Side-chain changes in an antibody Fv against Helicobacter pylori jhp_0447

A histidine on the last strand of jhp_0447, an uncharacterized Helicobacter pylori protein, lay where both chains of the starting antibody Fv met the target. To one side, VH covered strands and a lysine-bearing loop; to the other, VL rested against a helix.

Target sequence: MPSDLEKPTIIYPCVWDYRVIMTTNDTSVLKELLETYQRPFKLELKNTSKNAKFYSFNVSMEVSNEAERNEIFQKISQLEVVAHAL

Starting Fv: VH: EVQLVQSGAEVKKPGESLKISCKGSGYDFDKVIIGWVRQMPGKGLEWMGMIDFLDDDIRYSPSFQGQVTISADKSITTAYLQWSSLKASDTAMYYCARLDFDSGIHGFGPWGQGTLVTVSS VL: DIVMTQTPLSSPVTLGQPASISCRSSQSFPEKYAKKYFSWLQQRPGQPPRLLIYKVSNRFSGVPDRFSGSGAGTDFTLKISRVEAEDVGVYYCMQEFQGLATFGGGTKVEIK

Structure prediction before any mutation:
């Protein structure tokens, strides 16, 4: 059984969706990071926790290959305002 | 005390459907991620996927995409793992685990007690 | 895809002696990233896994201080300074990445 038949293959370039849970609704730090890639992105608030401590955002952006997809994710995840990224 | 309580052991035949549950208590679920883990007899741990209770985002490990369905009922703080047609190779212990991103603990704990699923002819 | 390779597969230890478990990732992670998403689990015989160490080096509630974690990049280590009988079990490293988790293959700690 080839492993490729059991897993989806990602075709690049593609639009990738990151889920970013932030401790603030101020998106300036996140936008500044995304802007360094010099391409369009979409940023959408998905939900806010009941106590307004957490804000879930979706980030859509084209990624060129797996290495870039992973790099963007790691940089997002390292932001101080990001509690968790998916 | 934070606890995850899973549904009881199941004995099934190939081709039957199954839905097992993981009920949480003692916390606000809109800050919680529930993950599902398979442990085949005598083997290590395998991540199956997860659900984020804040925005209902569901992520599957590639090996399990299309093989199971993860879902939740937020009103009773319960996550589910579901098969539409069981195979003998689905025989395993299944665990749920919780991540609370408000806790300052960025790791999965606590864990449920496990649900043993046995699929045999 | 991330592969986490644990060594040794089995670690028989005399009571009171140290144990050291290594976890190597196929992908390097910056220190700030690993401090959010890397953990160690303990699974005692017949029990569910439990969180032992989170954020590379932080002990979870109720975990004795004989357990310590360290690491960065591709290499992470769990140490038990003095193994006790209750420490028998299988230890797993775990790395979360992009909403998925990858476990190491496990290291069985046992008393010889």
């Amino acid at each position: 059984m080839p492993s490729d038949l059991e897993k989806p293959t990602i075709i690049y370039p593609c639009v990738w969706d990151y889920r970013v849970i932030m401790t603030t609704n101020d998106t300036s730090v996140l936008k500044e990071l995304l802007e360094t890639y010099q391409r369009p992105f979409k940023l959408e608030l998905k939900n806010t926790s009941k106590n307004a401590k957490f804000y879930s955002f979706n980030v859509s952006m084209e990624v060129s290959n797996e290495a870039e997809r992973n790099e963007i994710f790691q940089k997002i995840s390292q932001l101080e305002v990001v509690a968790h990224a998916l | 005390e934070v606890q995850l309580v899973q549904s009881g052991a199941e004995v099934k035949k190939p081709g039957e459907s199954l839905k097992i549950s993981c009920k949480g208590s003692g916390y606000d679920f809109d800050k919680v991620i529930i993950g599902w883990v398979r442990q085949m007899p005598g083997k290590g741990l395998e991540w199956m996927g997860m659900i984020d209770f804040l925005d209902d985002d569901i992520r599957y490990s590639p090996s399990f995409q299309g093989q199971v369905t993860i879902s939740a009922d937020k009103s009773i703080t319960t996550a589910y793992l579901q098969w539409s047609s069981l195979k003998a190779s689905d025989t395993a212990m299944y665990y749920c685990a919780r991540l609370d991103f408000d806790s300052g603990i960025h790791g999965f704990g606590p864990w449920g007690q496990g649900t043993l699923v046995t699929v045999s002819s | 895809d991330i592969v986490m390779t644990q060594t040794p597969l089995s670690s028989p230890v005399t009571l009171g002696q140290p144990a050291s478990i290594s976890c190597r990732s196929s992908q390097s992670f910056p220190e700030k990233y690993a401090k959010k998403y890397f953990s160690w689990l303990q699974q005692r015989p017949g029990q569910p896994p439990r969180l032992l160490i989170y954020k590379v080096s932080n002990r979870f509630s109720g975990v004795p201080d004989r357990f310590s974690g360290s690491g960065a990049g591709t290499d992470f280590t769990l140490k038990i300074s003095r193994v006790e009988a209750e420490d028998v079990g299988v230890y797993y490293c775990m790395q979360e990445f992009q909403g998925l988790a990858t476990f190491g293959g496990g290291t069985k700690v046992e008393i010889k």

All structures and shifts in binding came from computational prediction of each variant's interface, and none was measured. Numbering is sequential along each chain. Binder residues are marked VH or VL, and unmarked residues, such as that histidine, H84, are the target's. Each candidate was made from, and compared with, the best design so far, called the baseline.

(1) The first candidate changed K to Y at VH position 31 and H to G at VH 106. The lysine had rested on F54, and the histidine had grazed A83 and H84. In the prediction, the pair appeared to improve binding, and both were kept. The tyrosine lay against I21 and F54 and hydrogen-bonded to H84, while the glycine made no lasting contact. The ring may have suited this partly hydrophobic patch, though neither change was tested alone here.

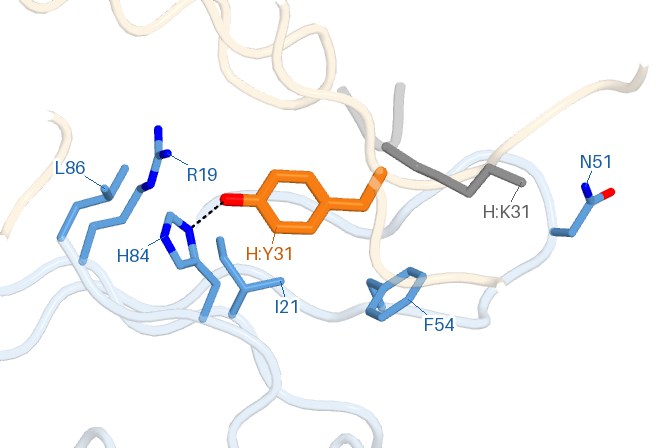
K to Y at VH 31 near I21, F54 and H84, with the old side chain gray, the new one orange and target residues blue. Dashes in these pictures mark polar contacts in a single prediction; the text counts only contacts that most of the models share.

(2) I to T at VH 105 and G to H at VH 106 accompanied K to G at VL 32. Of the old residues, only the lysine had a steady contact, with Q78. With these changes, the Fv was predicted to bind slightly less tightly, and the baseline stood. The histidine hydrogen-bonded to H84 and the A83 backbone, but the glycine hardly reached Q78 and VH Y31 left I21, perhaps offsetting that gain.

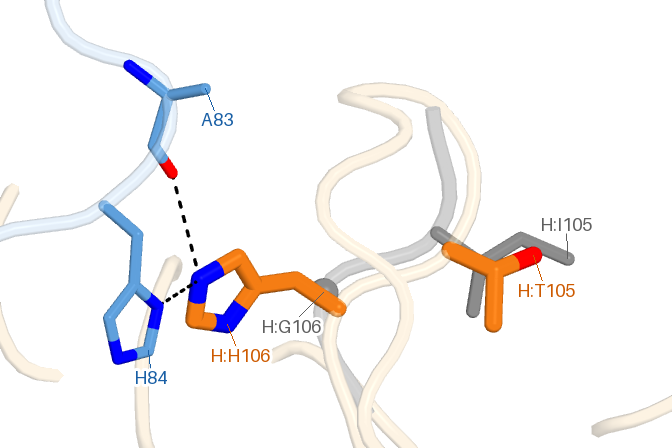
G to H at VH 106 and I to T at VH 105, with A83 and H84.

(3) I to T at VH 58, a position without steady contact, was paired with K to G at VL 32, beside Q78. The modelled variant looked like neither a better nor a worse binder and was set aside. The threonine found no partner and the glycine only brushed Q78, suggesting that the lysine's contact contributed little.

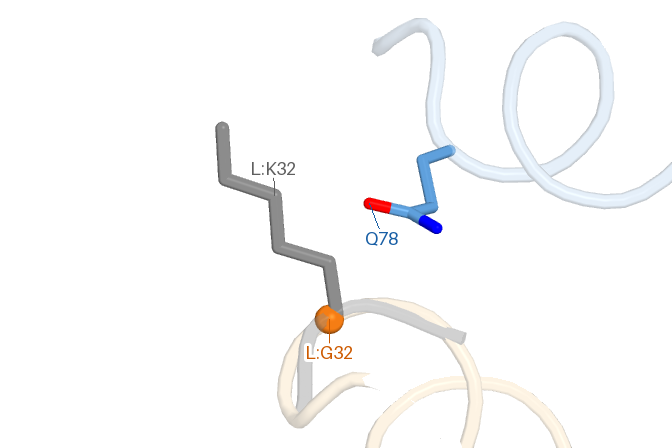
K to G at VL 32, beside Q78.

(4) Y to K at VH 31 removed the ring that had touched I21, F54 and H84. This change was predicted to impair binding severely and was dropped. The lysine retained only the F54 packing and brought its positive charge near K53. Lost contacts and repulsion probably both mattered in this background.

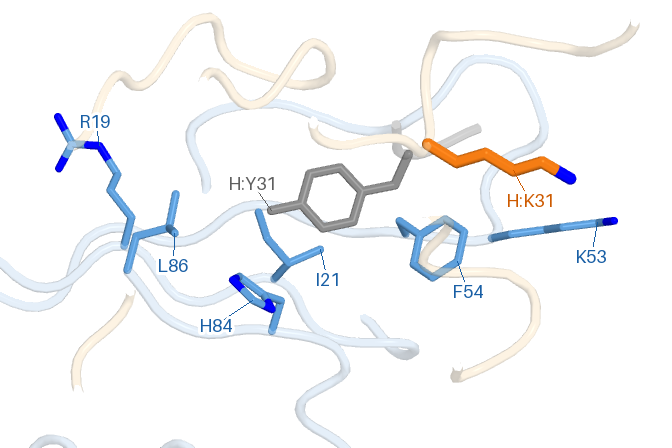
Y to K at VH 31, near I21, K53, F54 and H84.

(5) This candidate combined D to E at VH 28, E to S at VL 96 and Q to F at VL 98. The old residues had, respectively, formed a salt bridge with K50, hydrogen-bonded to H84 and leaned on F73. So changed, the Fv was expected to bind less tightly and was not kept. The glutamate held no steady contact, the serine scarcely reached H84, and the phenylalanine only grazed Q74. Any of these losses could have been responsible.

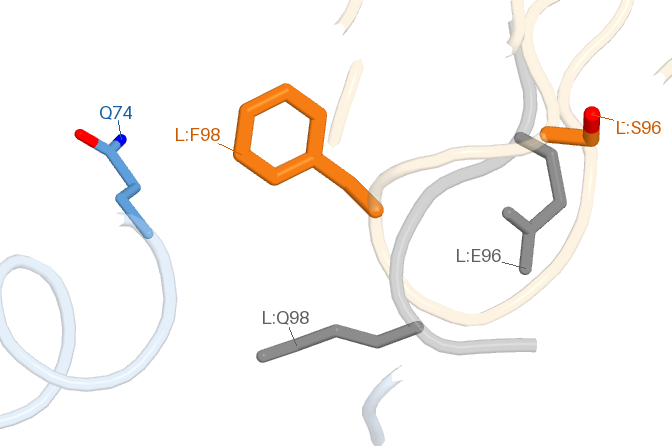
Q to F at VL 98 and E to S at VL 96, with Q74 and the old binder laid onto the new pose.

(6) D to Y at VH 55 came with Q to Y at VL 98. The aspartate had paired with R19 and hydrogen-bonded to N47 and S56; the glutamine had touched F73. In the prediction, this looked like a far worse binder, and the baseline remained. VH Y55 lay against K46, N47 and S56, VL Y98 lodged among W16, Y18, R69, F73 and L86, and the Fv shifted. The added bulk or the lost salt bridge may have outweighed the new packing.

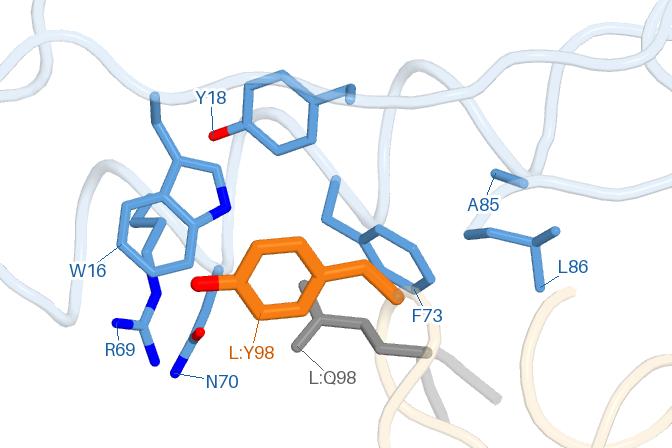
Q to Y at VL 98, among W16, Y18, R69, F73 and L86.

(7) D to T at VH 30 was combined with F to H at VH 101. The aspartate had hydrogen-bonded to S49, N51 and the K53 backbone, and the phenylalanine had covered F54, A83 and H84. The pair appeared to impair predicted binding and was discarded. The threonine touched N51 and F54 without those bonds, and the histidine kept F54 and A83 but lost H84. A looser hold on the loop or a more polar ring could have been the cause.

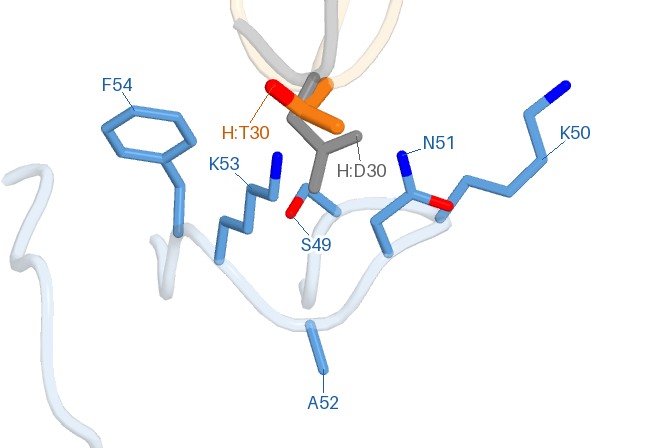
D to T at VH 30, beside the loop from S49 to F54.

(8) D to T at VH 30 again replaced the loop-binding aspartate, now with I to Q at VH 33, whose isoleucine had rested on H84. With both, the Fv was computed to bind far less tightly, and neither was kept. The threonine engaged K50, while the glutamine only skimmed I21, H84 and L86. Losing nonpolar packing against H84 plausibly added to the cost.

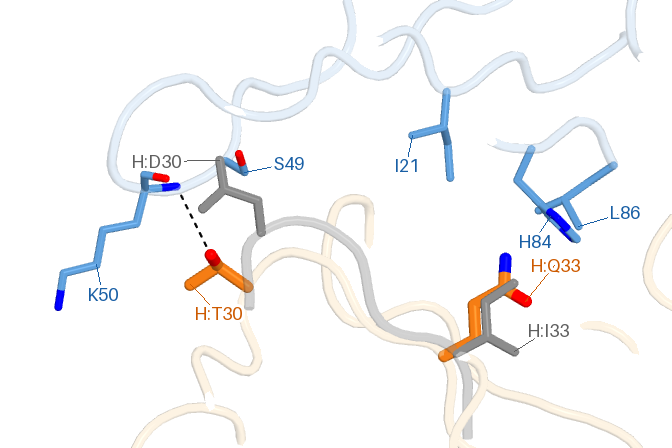
D to T at VH 30 and I to Q at VH 33 near K50 and H84, with the old binder laid onto the new pose.

(9) S to L at VH 103 and G to H at VH 106, both at positions without steady contact, joined K to G at VL 32, beside Q78. The modelled variant looked about as good a binder as the baseline, which stayed. The leucine found no partner, and the glycine largely released Q78. The histidine engaged A83 and H84 as VH Y31, VH F101 and VL Y37 lost contacts there, suggesting an even trade.

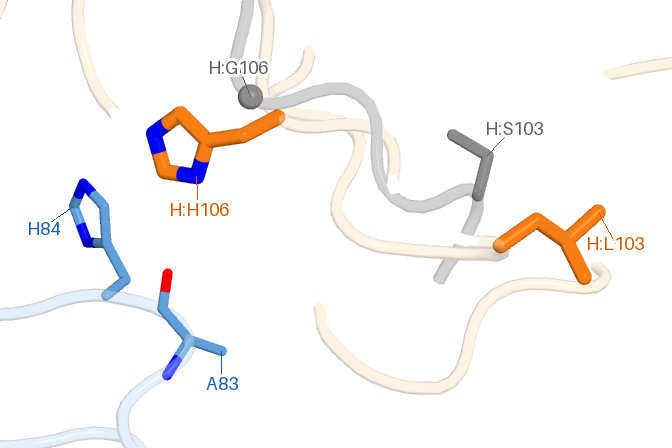
G to H at VH 106 and S to L at VH 103, with A83 and H84.

(10) D to S at VH 52 replaced an aspartate that had formed a salt bridge with R19. The change was predicted to improve binding slightly and was carried forward. The serine made no lasting contact, but VH L54 gained a backbone hydrogen bond to N47 and VH D55 settled against S56, while VH Y31 left I21. Less crowding of negative charge near VH D55 and VH D57 may have let their loop relax.

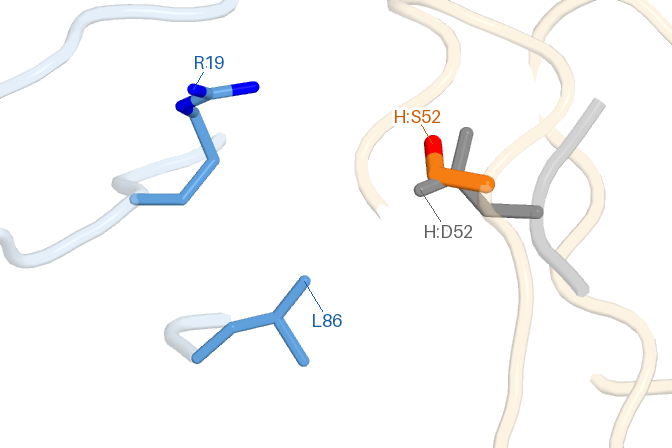
D to S at VH 52, near R19 and L86.

(11) This candidate changed F to D at VH 29, Y to K at VH 31 and Q to M at VL 98. The phenylalanine had no steady contact, the tyrosine by now touched only F54, and the glutamine had touched F73 and hydrogen-bonded to R69 and N70. With these changes, the Fv was predicted to bind more tightly and became the baseline. The aspartate stayed free, the lysine kept F54, and the methionine lay against W16, R69 and F73. The tyrosine's reduced role may have made it easier to replace than in candidate 4, but no single change could be credited.

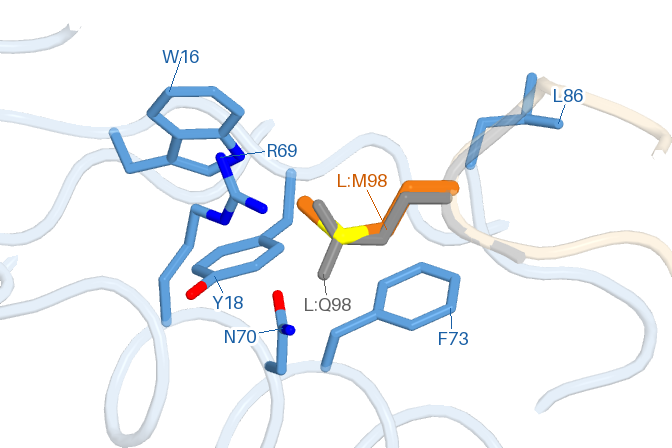
Q to M at VL 98, among W16, R69, N70 and F73.

(12) R to E at VH 59, F to Y at VH 101 and S to L at VL 28 came together. The arginine had held L86, the phenylalanine had covered I21, F54 and H84, and the serine had grazed Q74. In the prediction, the variant looked neither better nor worse, and it was not adopted. The glutamate released L86, the tyrosine preserved the ring's contacts, and the leucine's backbone hydrogen-bonded to Q74. Either ring seemed acceptable at VH 101.

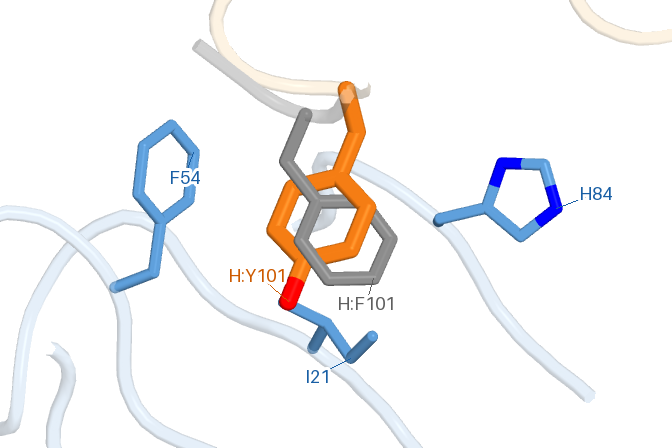
F to Y at VH 101, against I21, F54 and H84.

(13) M to Y at VL 98 replaced the methionine lying on W16, R69 and F73. It appeared to impair modelled binding and was dropped. The tyrosine kept those neighbours, reached L86 and hydrogen-bonded to R69, but VL E96 lost packing with H84, as did VL F97 with Q74. A rigid ring may have unsettled the rest of this loop.

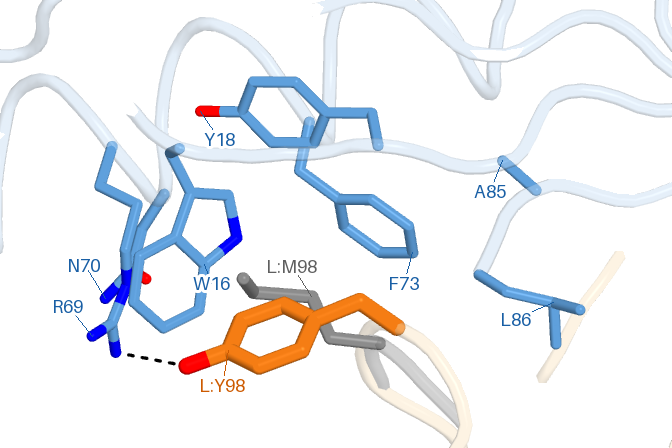
M to Y at VL 98, among W16, R69, F73 and L86.

(14) M to Q at VL 98 put the starting residue back in place of that same methionine. With it, the Fv was expected to bind about as tightly, and methionine was retained. The glutamine touched F73 and hydrogen-bonded to R69 and N70. Polar bonds apparently substituted for packing, so methionine alone was unlikely to explain the gain in candidate 11.

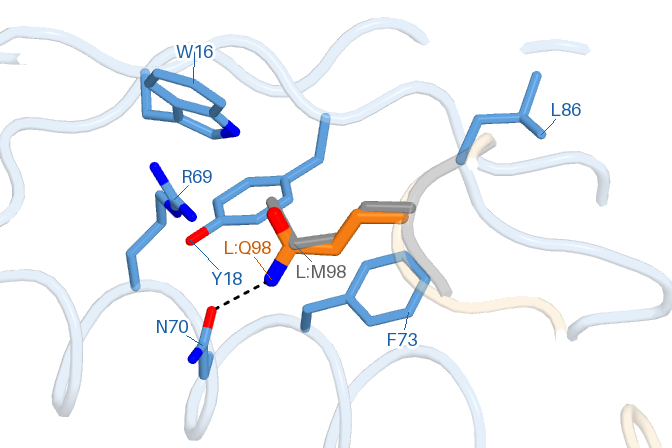
M to Q at VL 98, among W16, R69, N70 and F73.

(15) L to Q at VH 54 accompanied K to H at VL 32 and Y to T at VL 33. The leucine had touched I21, S49 and S56, the lysine Q78, and the tyrosine F73, Q74, S77 and Q78. The modelled variant looked like a far worse binder and was discarded. The glutamine contacted only N47 and the threonine hardly reached Q74, although the histidine engaged Q74 and Q78. Lost packing on the strands, the helix or both was the likely cause.

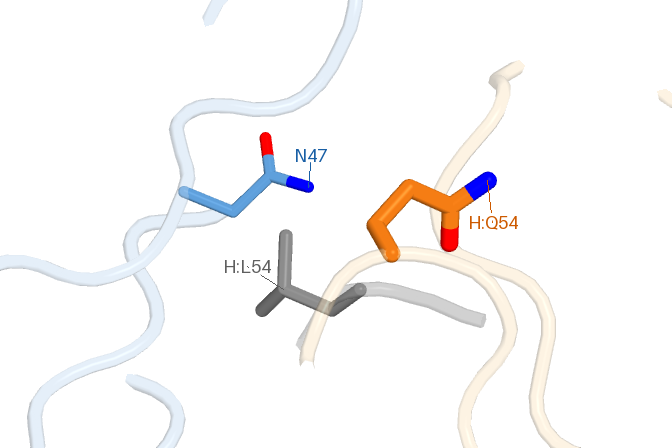
L to Q at VH 54 near N47, with the old binder laid onto the new pose.

(16) K to R at VH 31, K to G at VL 32 and M to Q at VL 98 replaced residues touching, respectively, F54, Q78 and the patch around W16. Together they had no apparent effect on predicted binding and were not kept. The arginine added S49 and N51, the glycine largely released Q78, and the glutamine met N70 and F73. These positions seemed to tolerate such exchanges.

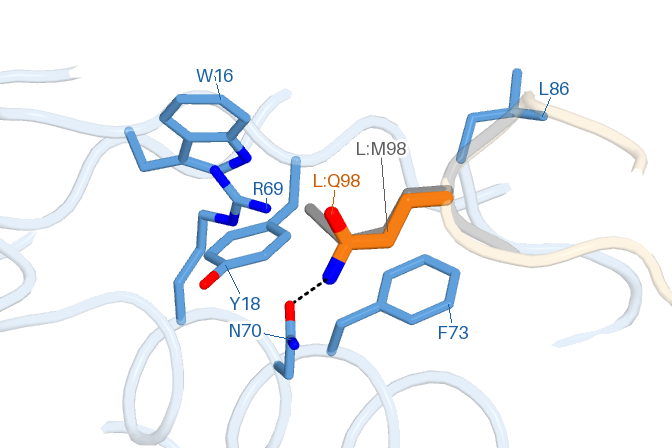
M to Q at VL 98, near W16, N70 and F73.

(17) D to N at VH 55 was paired with Y to Q at VL 37. The aspartate had engaged R19 and S56; the tyrosine had touched S77 and H84 and hydrogen-bonded to the A85 backbone. With both changes, the Fv was computed to bind less tightly, and the baseline stood. The asparagine kept its neighbours but lost the salt bridge, and the glutamine only brushed H84. The missing charge or the missing ring could account for this.

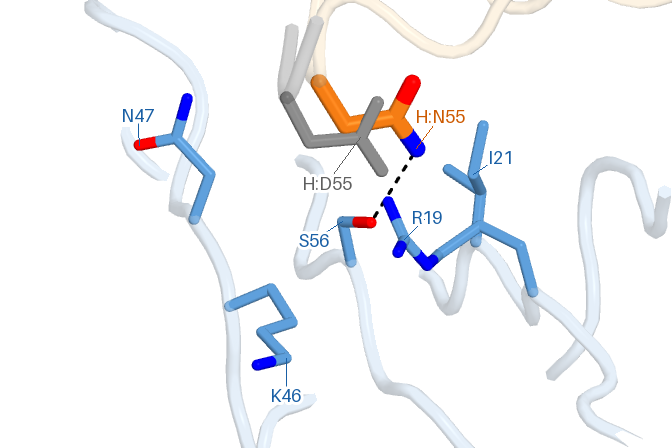
D to N at VH 55, near R19, N47 and S56.

(18) K to S at VL 36 removed a lysine hydrogen-bonded to the backbone of S77, L79 and V82. In the prediction, the variant looked level with the baseline, which was retained. The serine made no steady contact. The lysine's bonds may have offered little advantage over bonds to water.

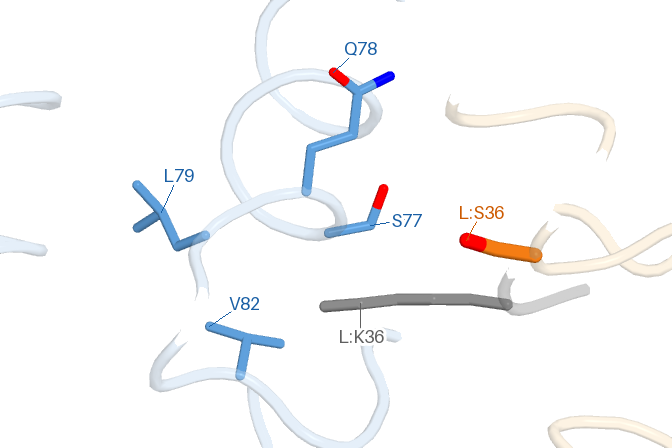
K to S at VL 36, near S77, L79 and V82.

(19) K to W at VL 36, Y to Q at VL 37 and F to N at VL 97 were combined. The lysine had bound backbone near the helix end, the tyrosine had engaged S77, H84 and A85, and the phenylalanine had covered N70, F73 and Q74. The set was predicted to impair binding and was dropped. The tryptophan lay against F73, S77, H84 and A85, but both amides only grazed F73. The new ring probably could not compensate for those removed.

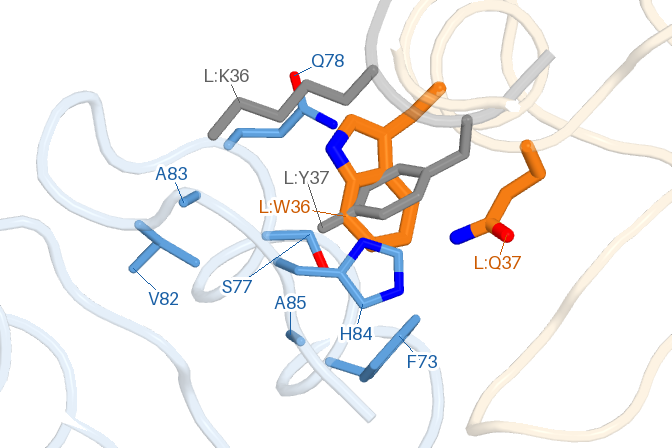
K to W at VL 36 and Y to Q at VL 37, near F73, S77, H84 and A85.

Candidate 11 was the best design overall and was predicted to bind far better than the starting Fv, with a confidently modelled interface. It carried F to D at VH 29, D to S at VH 52, H to G at VH 106 and Q to M at VL 98.

Final Fv: VH: EVQLVQSGAEVKKPGESLKISCKGSGYDDDKVIIGWVRQMPGKGLEWMGMISFLDDDIRYSPSFQGQVTISADKSITTAYLQWSSLKASDTAMYYCARLDFDSGIGGFGPWGQGTLVTVSS VL: DIVMTQTPLSSPVTLGQPASISCRSSQSFPEKYAKKYFSWLQQRPGQPPRLLIYKVSNRFSGVPDRFSGSGAGTDFTLKISRVEAEDVGVYYCMQEFMGLATFGGGTKVEIK

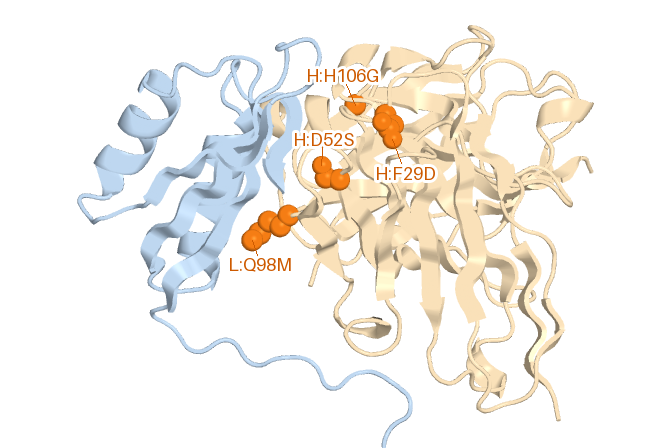
The final complex, with the target pale blue, the binder pale orange and side chains that differ from the start as orange spheres.

The predictions favored nonpolar packing around I21, F54 and H84, supplied by VH I33, VH L54 and phenylalanine or tyrosine at VH 101, together with aromatic rings along the helix at VL 33, 37 and 97. They also favored acidic side chains at VH 30 for the S49 loop, VH 55 for R19 and VL 96 for H84. These preferences were inferred from combined changes, so each position's share remained uncertain.

Single changes showed that VL 98 suited a flexible methionine or glutamine, that serine was slightly preferred to aspartate at VH 52, and that VL K36 was dispensable. The value of tyrosine at VH 31 seemed to depend on the surrounding sequence. The predictions argued against placing an aromatic ring at VL 98, removing the charge at VH 55, or replacing the main packing residues with polar amides or threonine.